# Substitutions in a nanobody against a DUF4252 protein

The target was a DUF4252 domain-containing protein from Cytophagales. Its site comprised a helical patch and the strands and loops near the C-terminus.

Target sequence: MKKLFPIFLMFWLITLSSFESESVNYEQITFDFFVSDILATDFKNVTSFEFKGKTENSYATLGKFKFCLSPEEKLGTIIESAIKGVKSNEKRIEFKDIEGLKITDFQRSKSDRLFVYPSLHVADNHYVFLLFRNKEQAIKYVFELTPEGDILRSCKLD

Starting nanobody: QVQLVESGGGLVQAGGSLRLSCAASRRTSSINAMAWFRQAPGKEREFVAKISWRSGIATYGDSVKGRFTISRDKGKNTVYLQMDSLKPEDTAVYYCAAYTVRVGSPFEPYKTYWGQGTQVTVSS

Predicted starting complex, target first:
Amino acid sequence: MKKLFPIFLMFWLITLSSFESESVNYEQITFDFFVSDILATDFKNVTSFEFKGKTENSYATLGKFKFCLSPEEKLGTIIESAIKGVKSNEKRIEFKDIEGLKITDFQRSKSDRLFVYPSLHVADNHYVFLLFRNKEQAIKYVFELTPEGDILRSCKLD
Amino acid sequence: QVQLVESGGGLVQAGGSLRLSCAASRRTSSINAMAWFRQAPGKEREFVAKISWRSGIATYGDSVKGRFTISRDKGKNTVYLQMDSLKPEDTAVYYCAAYTVRVGSPFEPYKTYWGQGTQVTVSS
């Protein structure tokens, strides 16, 4: 059975992108997905983490990574170059109390911490990086989103 | 595994209305978007409508614009298709699709899940 969705979706998204880009909060969508899905998958025993309540204003704290969504394409090179020049206003991230999970501001401790980086607009799509770290480990994620905020692809960097 | 259950299909006279529903299983917190497709006998599967789950932005196929409306209830993991001003040409099996995000190894794209379909028949 052939799946035609990716081809039709690409043509459709082109017709809508110019009108809707200002209304979509890509960082908020990615944060919400981390809380709802990534914790359950990758961090089953985490019942609390620290988050400053807003996005980073640059990529300075992300550190080195190997881009994983498209390793043989120039997309990775473009994104790595774009990251170096980013200076952005911090954007507030809203979140609600979630049963069994405590999210607090940064403390002087070895607690798990989440960093949400400013979205990058490259070609027609948007990219959001997350960093989840403590003293022993740092896990990085990248998400590719359509202009409408659908997460097309993601990968976990180690 | 995501399971999708369509309902609301049936027989209706031209000019009439139907409302389709598609409920996703509770283990689908990773839903990215939901969509409707349709296929008439001997024809290719045709895109009908899609809704971006988190933003609520909807898009439509040209043949149904202005007549069909897609909506969702995130609390019930359910997508709806309101079909108005139905025509005999709308006769088809309507399939629900759910697009989910996968997080993991590189090059693992989203997963698409399909329902079994519900028949819509529009008599002239």
């Amino acid at each position: 059975m052939k799946k035609l969705f990716p081809i039709f979706l690409m043509f459709w998204l082109i017709t809508l992108s110019s009108f809707e880009s200002e209304s979509v909060n890509y960082e908020q969508i990615t944060f919400d997905f981390f809380v709802s899905d990534i914790l359950a998958t990758d961090f089953k025993n985490v019942t609390s983490f620290e988050f400053k309540g807003k996005t980073e204003n640059s990529y300075a704290t992300l550190g080195k990574f190997k881009f994983c969504l498209s390793p043989e394409e120039k997309l990775g090179t473009i994104i790595e170059s774009a990251i170096k020049g980013v200076k952005s206003n911090e954007k507030r991230i809203e979140f609600k109390d979630i049963e069994g999970l405590k999210i607090t501001d940064f403390q002087r401790s070895k607690s798990d911490r989440l960093f949400v980086y400013p979205s990058l607009h490259v070609a027609d799509n948007h990219y959001v990086f997350l960093l989840f770290r403590n003293k022993e480990q740092a896990i990085k994620y990248v998400f590719e989103l359509t202009p409408e905020g659908d997460i097309l692809r993601s990968c976990k960097l180690d | 595994q995501v399971q999708l259950v369509e309902s609301g299909g049936g027989l209706v006279q031209a000019g009439g209305s139907l409302r389709l529903s598609c409920a996703a299983s509770r283990r689908t917190s990773s839903i990215n978007a939901m969509a409707w497709f349709r296929q008439a006998p001997g024809k290719e599967r045709e895109f009908v409508a899609k809704i971006s789950w988190r933003s609520g932005i909807a898009t439509y196929g040209d043949s149904v614009k202005g007549r069909f409306t897609i909506s969702r209830d995130k609390g019930k993991n359910t997508v709806y298709l309101q079909m108005d001003s139905l025509k005999p040409e709308d006769t088809a099996v309507y399939y629900c699709a759910a697009y989910t995000v996968r997080v993991g190894s590189p090059f693992e794209p989203y997963k698409t899940y399909w329902g079994q379909g519900t028949q819509v028949t529009v008599s002239s």

Numbering is sequential along each chain. Initially, the binder's CDR1 loop contacted target Asp37, Asp150 and Ile151, CDR2 reached Ile29, Glu148 and Asp150, and CDR3 lay against Phe33, Pro71 and Ile151.

No binder was made or assayed; all structures and outcomes were computed. Each trial modified the parent sequence, the best design up to that point, and only improvements were carried forward. Substituted residues always belong to the binder.

## Trial 1

Versus the parent sequence, Lys50 to Arg with Val101 to Pro was predicted to bind far worse. Lys50 had formed a salt bridge with target Asp150, and Val101 had rested against target Phe33 and Ile151. No reliable pose emerged, so neither substitution could be singled out.

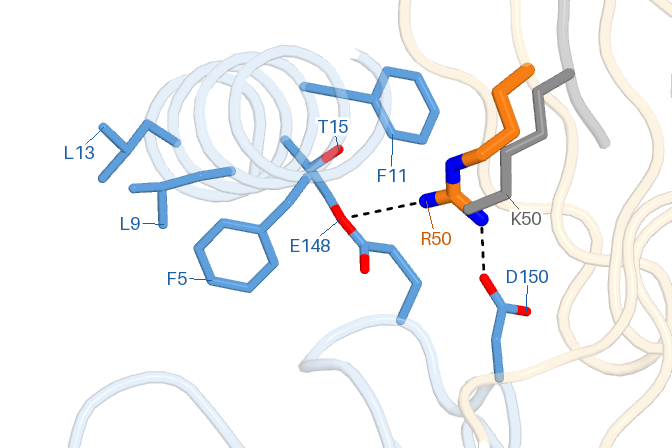
Lys50 to Arg is shown with target Glu148 and Asp150 (old side chain gray, new orange, target blue). Here and below, any dashes link polar atoms that lie close in one sampled model; the description keeps to bonds found in a majority of the models.

## Trial 2

Asn32 to Ser with Gly104 to Arg seemed to enhance predicted affinity, and both were kept. Ser32 retained the hydrogen bond to the backbone of target Ile151 but no longer packed against Asp150. Gly104 had only grazed target Cys155, whereas Arg104 paired its backbone with target Lys156, perhaps because replacing glycine steadied the loop.

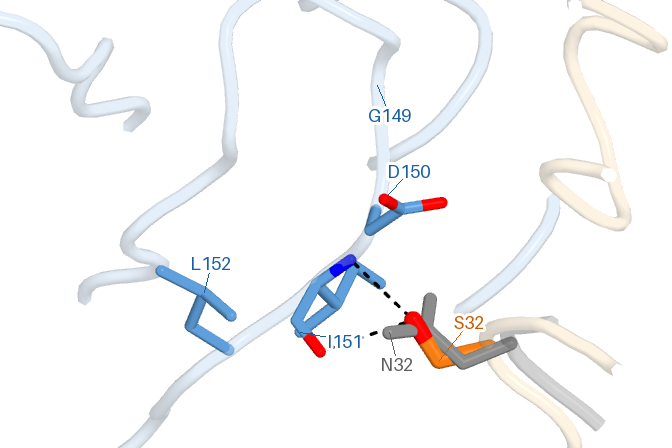
Asn32 to Ser is shown with target Asp150 and Ile151.

## Trial 3

With Ser30 to Tyr and Ala33 to Glu, the binder's modelled hold loosened greatly. Ser30 had made a backbone hydrogen bond to target Asp37, and Ala33 had sat at the edge of target Asp150. The variant could not be placed confidently; repulsion between Glu33 and that aspartate was one possible cause.

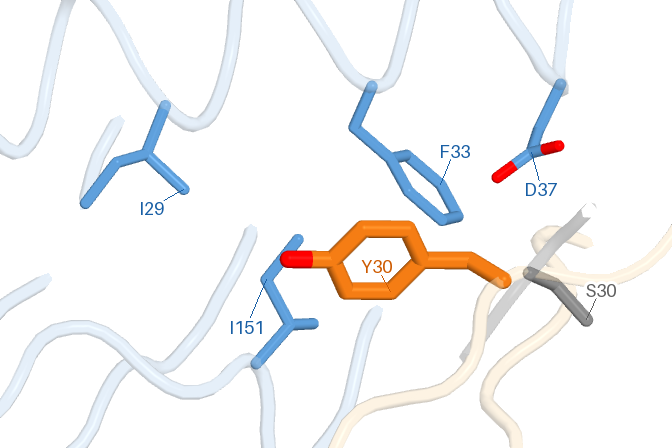
Ser30 to Tyr is shown with target Phe33 and Asp37.

## Trial 4

Versus the parent sequence, Ser30 to Lys with Ser105 to Ala was predicted to bind worse. Lys30 kept the bond to target Asp37 and added packing there and on Phe33. Ala105, lacking a hydroxyl, lost the hydrogen bond to the backbone of target Lys156, and binder Val103 left target Phe33. These losses may have outweighed the gains.

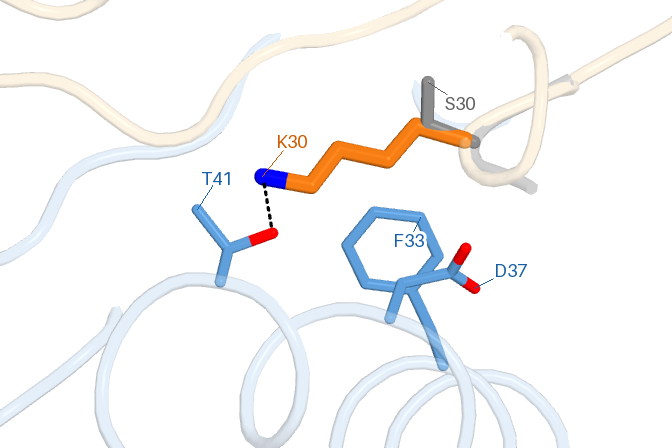
Ser30 to Lys is shown with target Phe33, Asp37 and Thr41.

## Trial 5

Ile57 to Val with Pro106 to Ser appeared to enhance computed affinity, and both were retained. The smaller Val57 still lay against target Glu148, and Ser106, like the proline, made only marginal contact. Neighboring Phe107 gained packing against target Phe67 and Cys68, suggesting that removing proline let CDR3 settle closer.

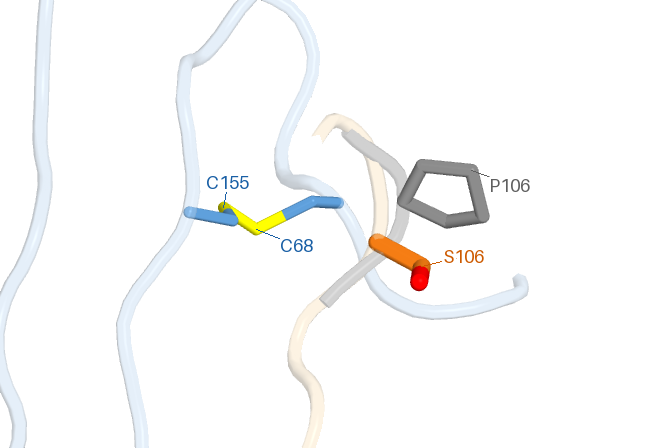
Pro106 to Ser is shown with target Cys68 and Cys155.

## Trial 6

With Ser32 to Phe and Glu108 to Leu, the predicted hold loosened sharply. Ser32 had bonded to the backbone of target Ile151, while Glu108 had only skimmed target Leu152 through Ser154. No dependable pose was found. Phenylalanine's side chain cannot supply that hydrogen bond and may have been too bulky.

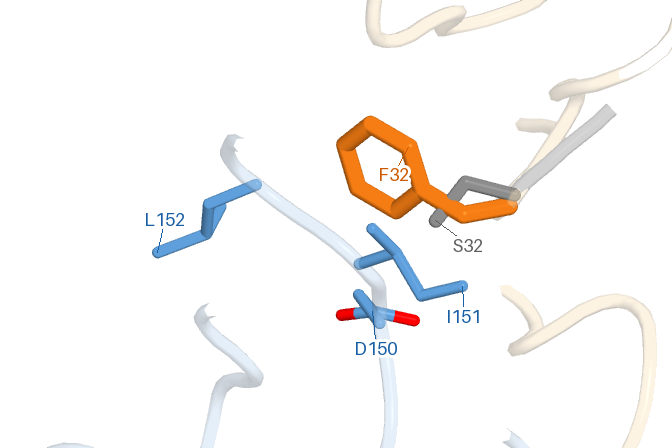
Ser32 to Phe, overlaid on the earlier pose, is shown with target Asp150, Ile151 and Leu152.

## Trial 7

Versus the parent sequence, Ser32 to Asn with Glu108 to Trp was predicted to bind far worse. Asn32 recovered its original contacts, but Trp108 found no stable partner and the pose shifted. Binder Val103 left target Tyr141 and Cys155, and binder Arg104 lost its pairing with target Lys156. The large indole may have displaced CDR3.

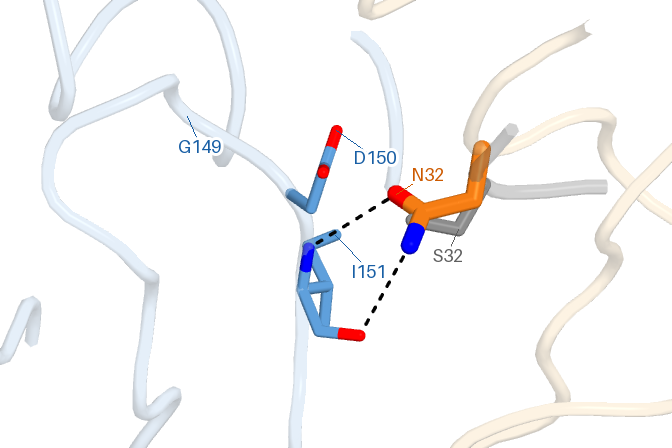
Ser32 to Asn is shown with target Gly149, Asp150 and Ile151.

## Trial 8

Ser30 to Arg with Arg54 to Asn seemed to diminish predicted affinity greatly. Arg54 had covered target Ile29, Asp32 and Phe33, hydrogen-bonded to Ser36 and formed a salt bridge with Asp37. The shorter Asn54 reached only Ile29. Arg30 traded a backbone bond for a salt bridge with target Asp37, apparently without compensating.

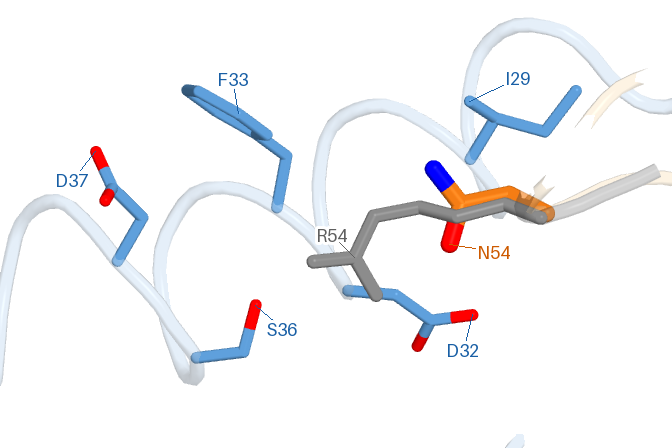
Arg54 to Asn is shown with target Ile29, Phe33, Ser36 and Asp37.

## Trial 9

With Arg54 to Tyr and Phe107 to Trp, the modelled hold tightened, and both were carried forward. Tyr54 gave up the salt bridge but preserved the helix packing and the hydrogen bond to target Ser36, suggesting that reach mattered more than charge. Trp107 covered nearly the same surface as phenylalanine, including target Leu69, Tyr127 and Val142. Binder Glu108 gained a backbone bond with target Ser154, possibly reflecting a better-seated loop.

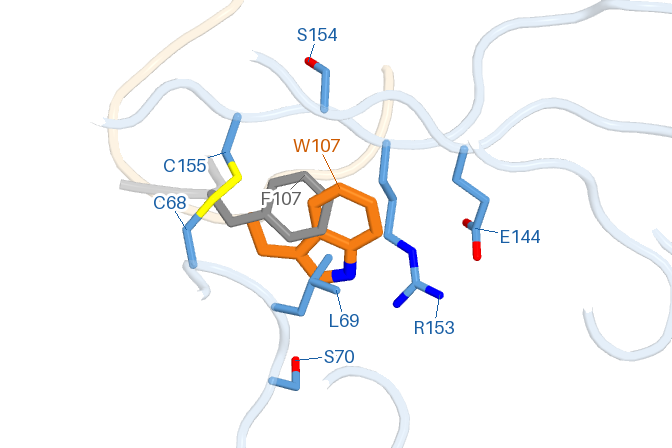
Phe107 to Trp is shown with target Cys68, Leu69, Glu144 and Arg153.

## Trial 10

Versus the parent sequence, Ser52 to Arg with Ser105 to Glu was predicted to bind far worse. Arg52 replaced a hydrogen bond to target Asp150 with a salt bridge, and position 105 remained peripheral. However, binder Ser32 and Ser55 lost their bonds to the target backbone, and Tyr54 left target Ile29. Arginine may have crowded this polar cluster.

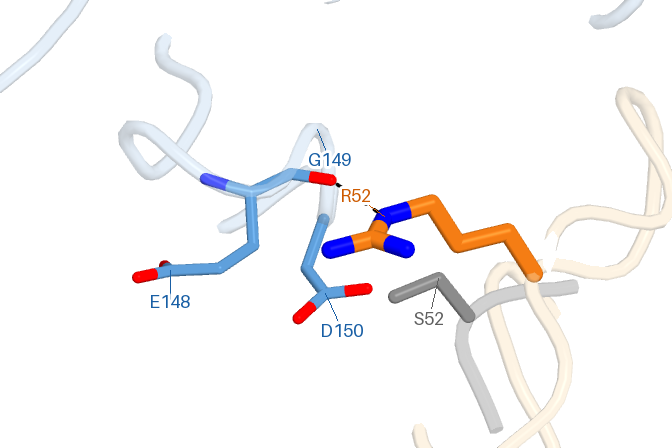
Ser52 to Arg is shown with target Glu148, Gly149 and Asp150.

## Trial 11

Ser30 to Gln with Ser32 to Asp appeared to diminish computed affinity severely. The serines had contacted target Phe33 and Ile151, respectively. The variant's pose was uncertain, but a new carboxylate near target Asp150 could have been repelled.

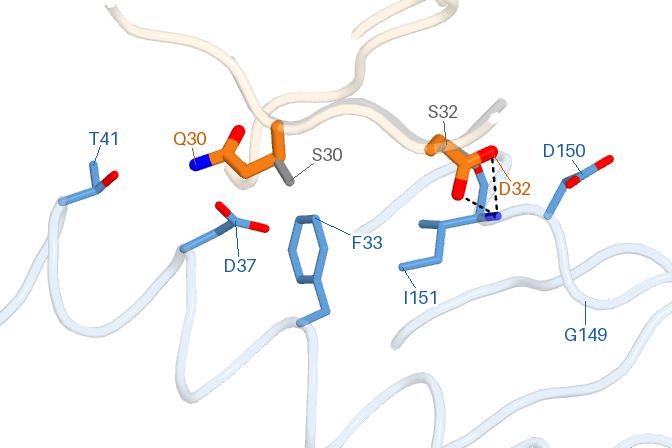
Ser30 to Gln and Ser32 to Asp are shown with target Phe33, Asp37, Asp150 and Ile151.

## Trial 12

With Lys50 to Asn and Ser55 to Lys, the predicted hold loosened greatly, and no trustworthy pose remained. Neutral asparagine could not maintain the salt bridge to target Asp150, and position 55 lost the hydroxyl suited to bonding the backbone of target Glu148. Either loss could have been responsible.

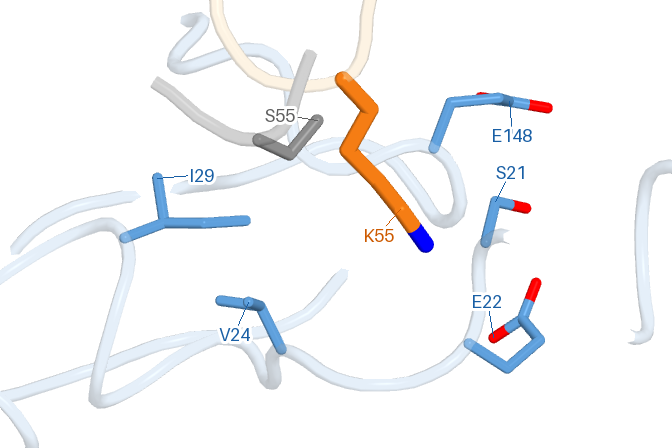
Ser55 to Lys is shown with target Val24, Ile29 and Glu148.

## Trial 13

Versus the parent sequence, Ser105 to Met with Tyr110 to Ile was predicted to bind worse. Met105 packed against target Lys156, which the serine had only brushed. Ile110 preserved tyrosine's backbone bond and packing with target Leu152. The contacts did not explain the decline.

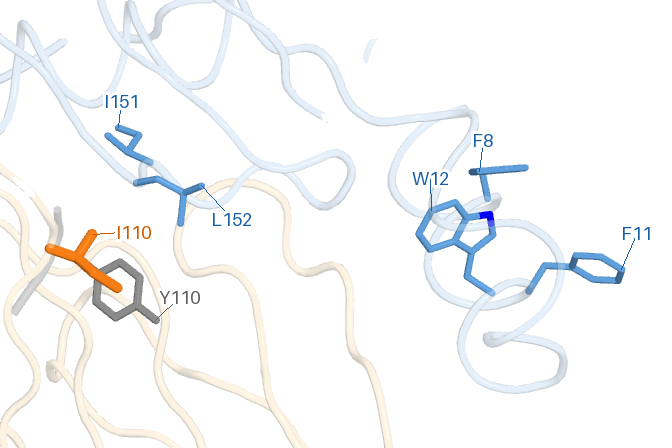
Tyr110 to Ile is shown with target Phe11, Trp12 and Leu152.

## Trial 14

Ser106 to Tyr with Glu108 to His seemed to diminish predicted affinity. Despite its size, Tyr106 made only glancing contacts, as the serine had, and His108 kept the backbone bond with target Ser154. No clear cause was evident.

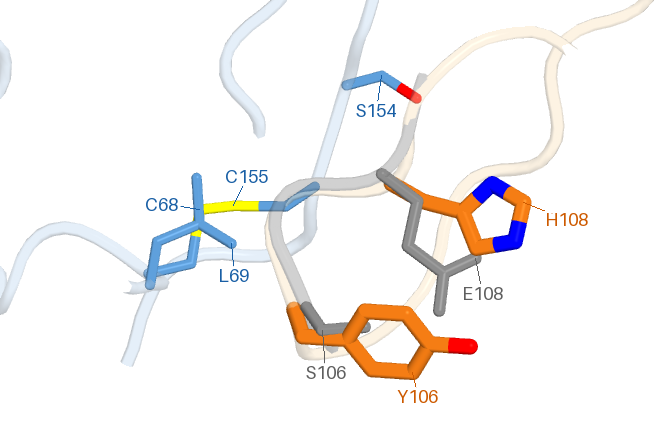
Ser106 to Tyr and Glu108 to His are shown with target Cys68, Leu69, Ser154 and Cys155.

## Trial 15

With Ser105 to Gly and Tyr110 to Arg, the modelled hold loosened. Arg110 kept the contacts with target Leu152 and added a salt bridge to Asp150, while position 105 stayed marginal. Binder Glu108 lost its backbone bond with target Ser154, so weaker strand pairing may have outweighed the added attraction.

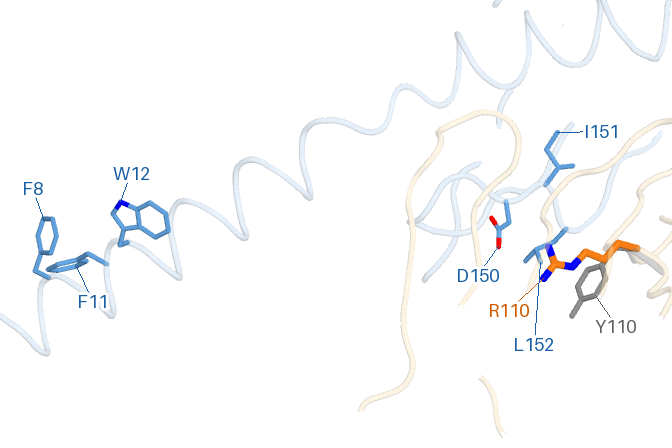
Tyr110 to Arg is shown with target Trp12, Asp150 and Leu152.

## Trial 16

Versus the parent sequence, Tyr54 to Phe with Ser106 to Gly was predicted to bind worse. Phe54 retained the helix packing but lacked the hydroxyl that had bonded to target Ser36. Gly106 stayed peripheral, and binder Val103 left target Lys156. Both the missing bond and added loop flexibility could have contributed.

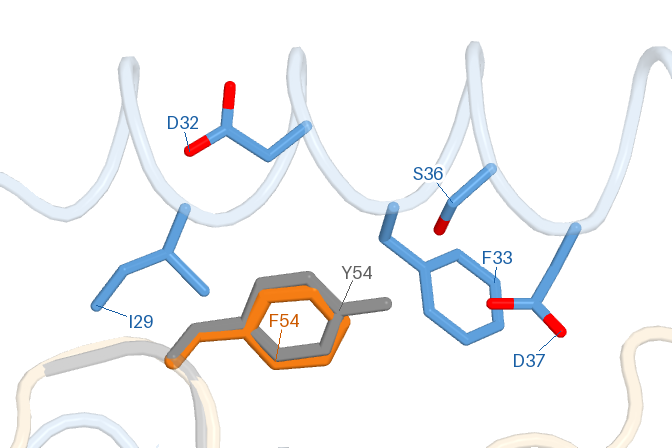
Tyr54 to Phe is shown with target Ile29, Asp32, Phe33 and Ser36.

## Trial 17

Ser55 to Gly with Tyr99 to Leu appeared to diminish computed affinity. Gly55 lost the hydrogen bond to the backbone of target Glu148. Tyr99 had lacked a consistent partner, whereas Leu99 met target Trp12, a hydrophobic gain that apparently did not offset the loss.

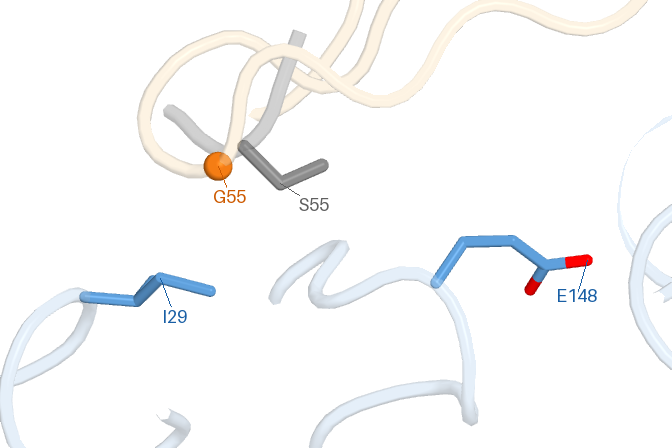
Ser55 to Gly is shown with target Ile29 and Glu148.

## Final design

The best design came from trial 9 and was predicted to bind far better than the start, with a confidently modelled interface. It carried Asn32 to Ser, Arg54 to Tyr, Ile57 to Val, Gly104 to Arg, Pro106 to Ser and Phe107 to Trp.

Final sequence: QVQLVESGGGLVQAGGSLRLSCAASRRTSSISAMAWFRQAPGKEREFVAKISWYSGVATYGDSVKGRFTISRDKGKNTVYLQMDSLKPEDTAVYYCAAYTVRVRSSWEPYKTYWGQGTQVTVSS

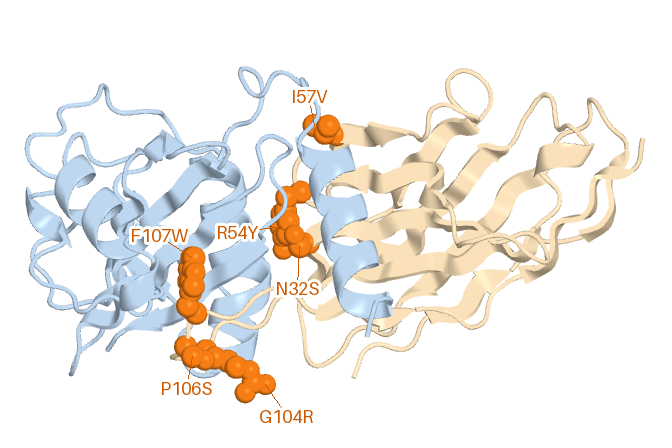
The final complex is shown with the target pale blue, the binder pale orange and the substituted side chains as orange spheres.

## What the target wants from a binder

Because substitutions came in pairs, individual preferences remain inferences. At the target's acidic Glu148–Asp150 loop and adjoining Ile151, the predictions favored small hydrogen-bonding side chains at binder positions 32, 52 and 55, with Lys50 supplying the countercharge. Against the target helix, they favored a large, hydrogen-bonding residue at binder position 54, such as tyrosine.

In CDR3, they favored compact hydrophobic residues at 101 and 103, a broad aromatic at 107, and backbone pairing of 104, 108 and 110 with target Lys156, Ser154 and Leu152, respectively. Serines at 105 and 106 and tyrosine at 110 were best retained.

The predictions argued against acidic residues at binder positions 32 and 33, added bulk at 30, 32 and 52, and new salt bridges gained at the expense of hydrogen bonds to the target backbone.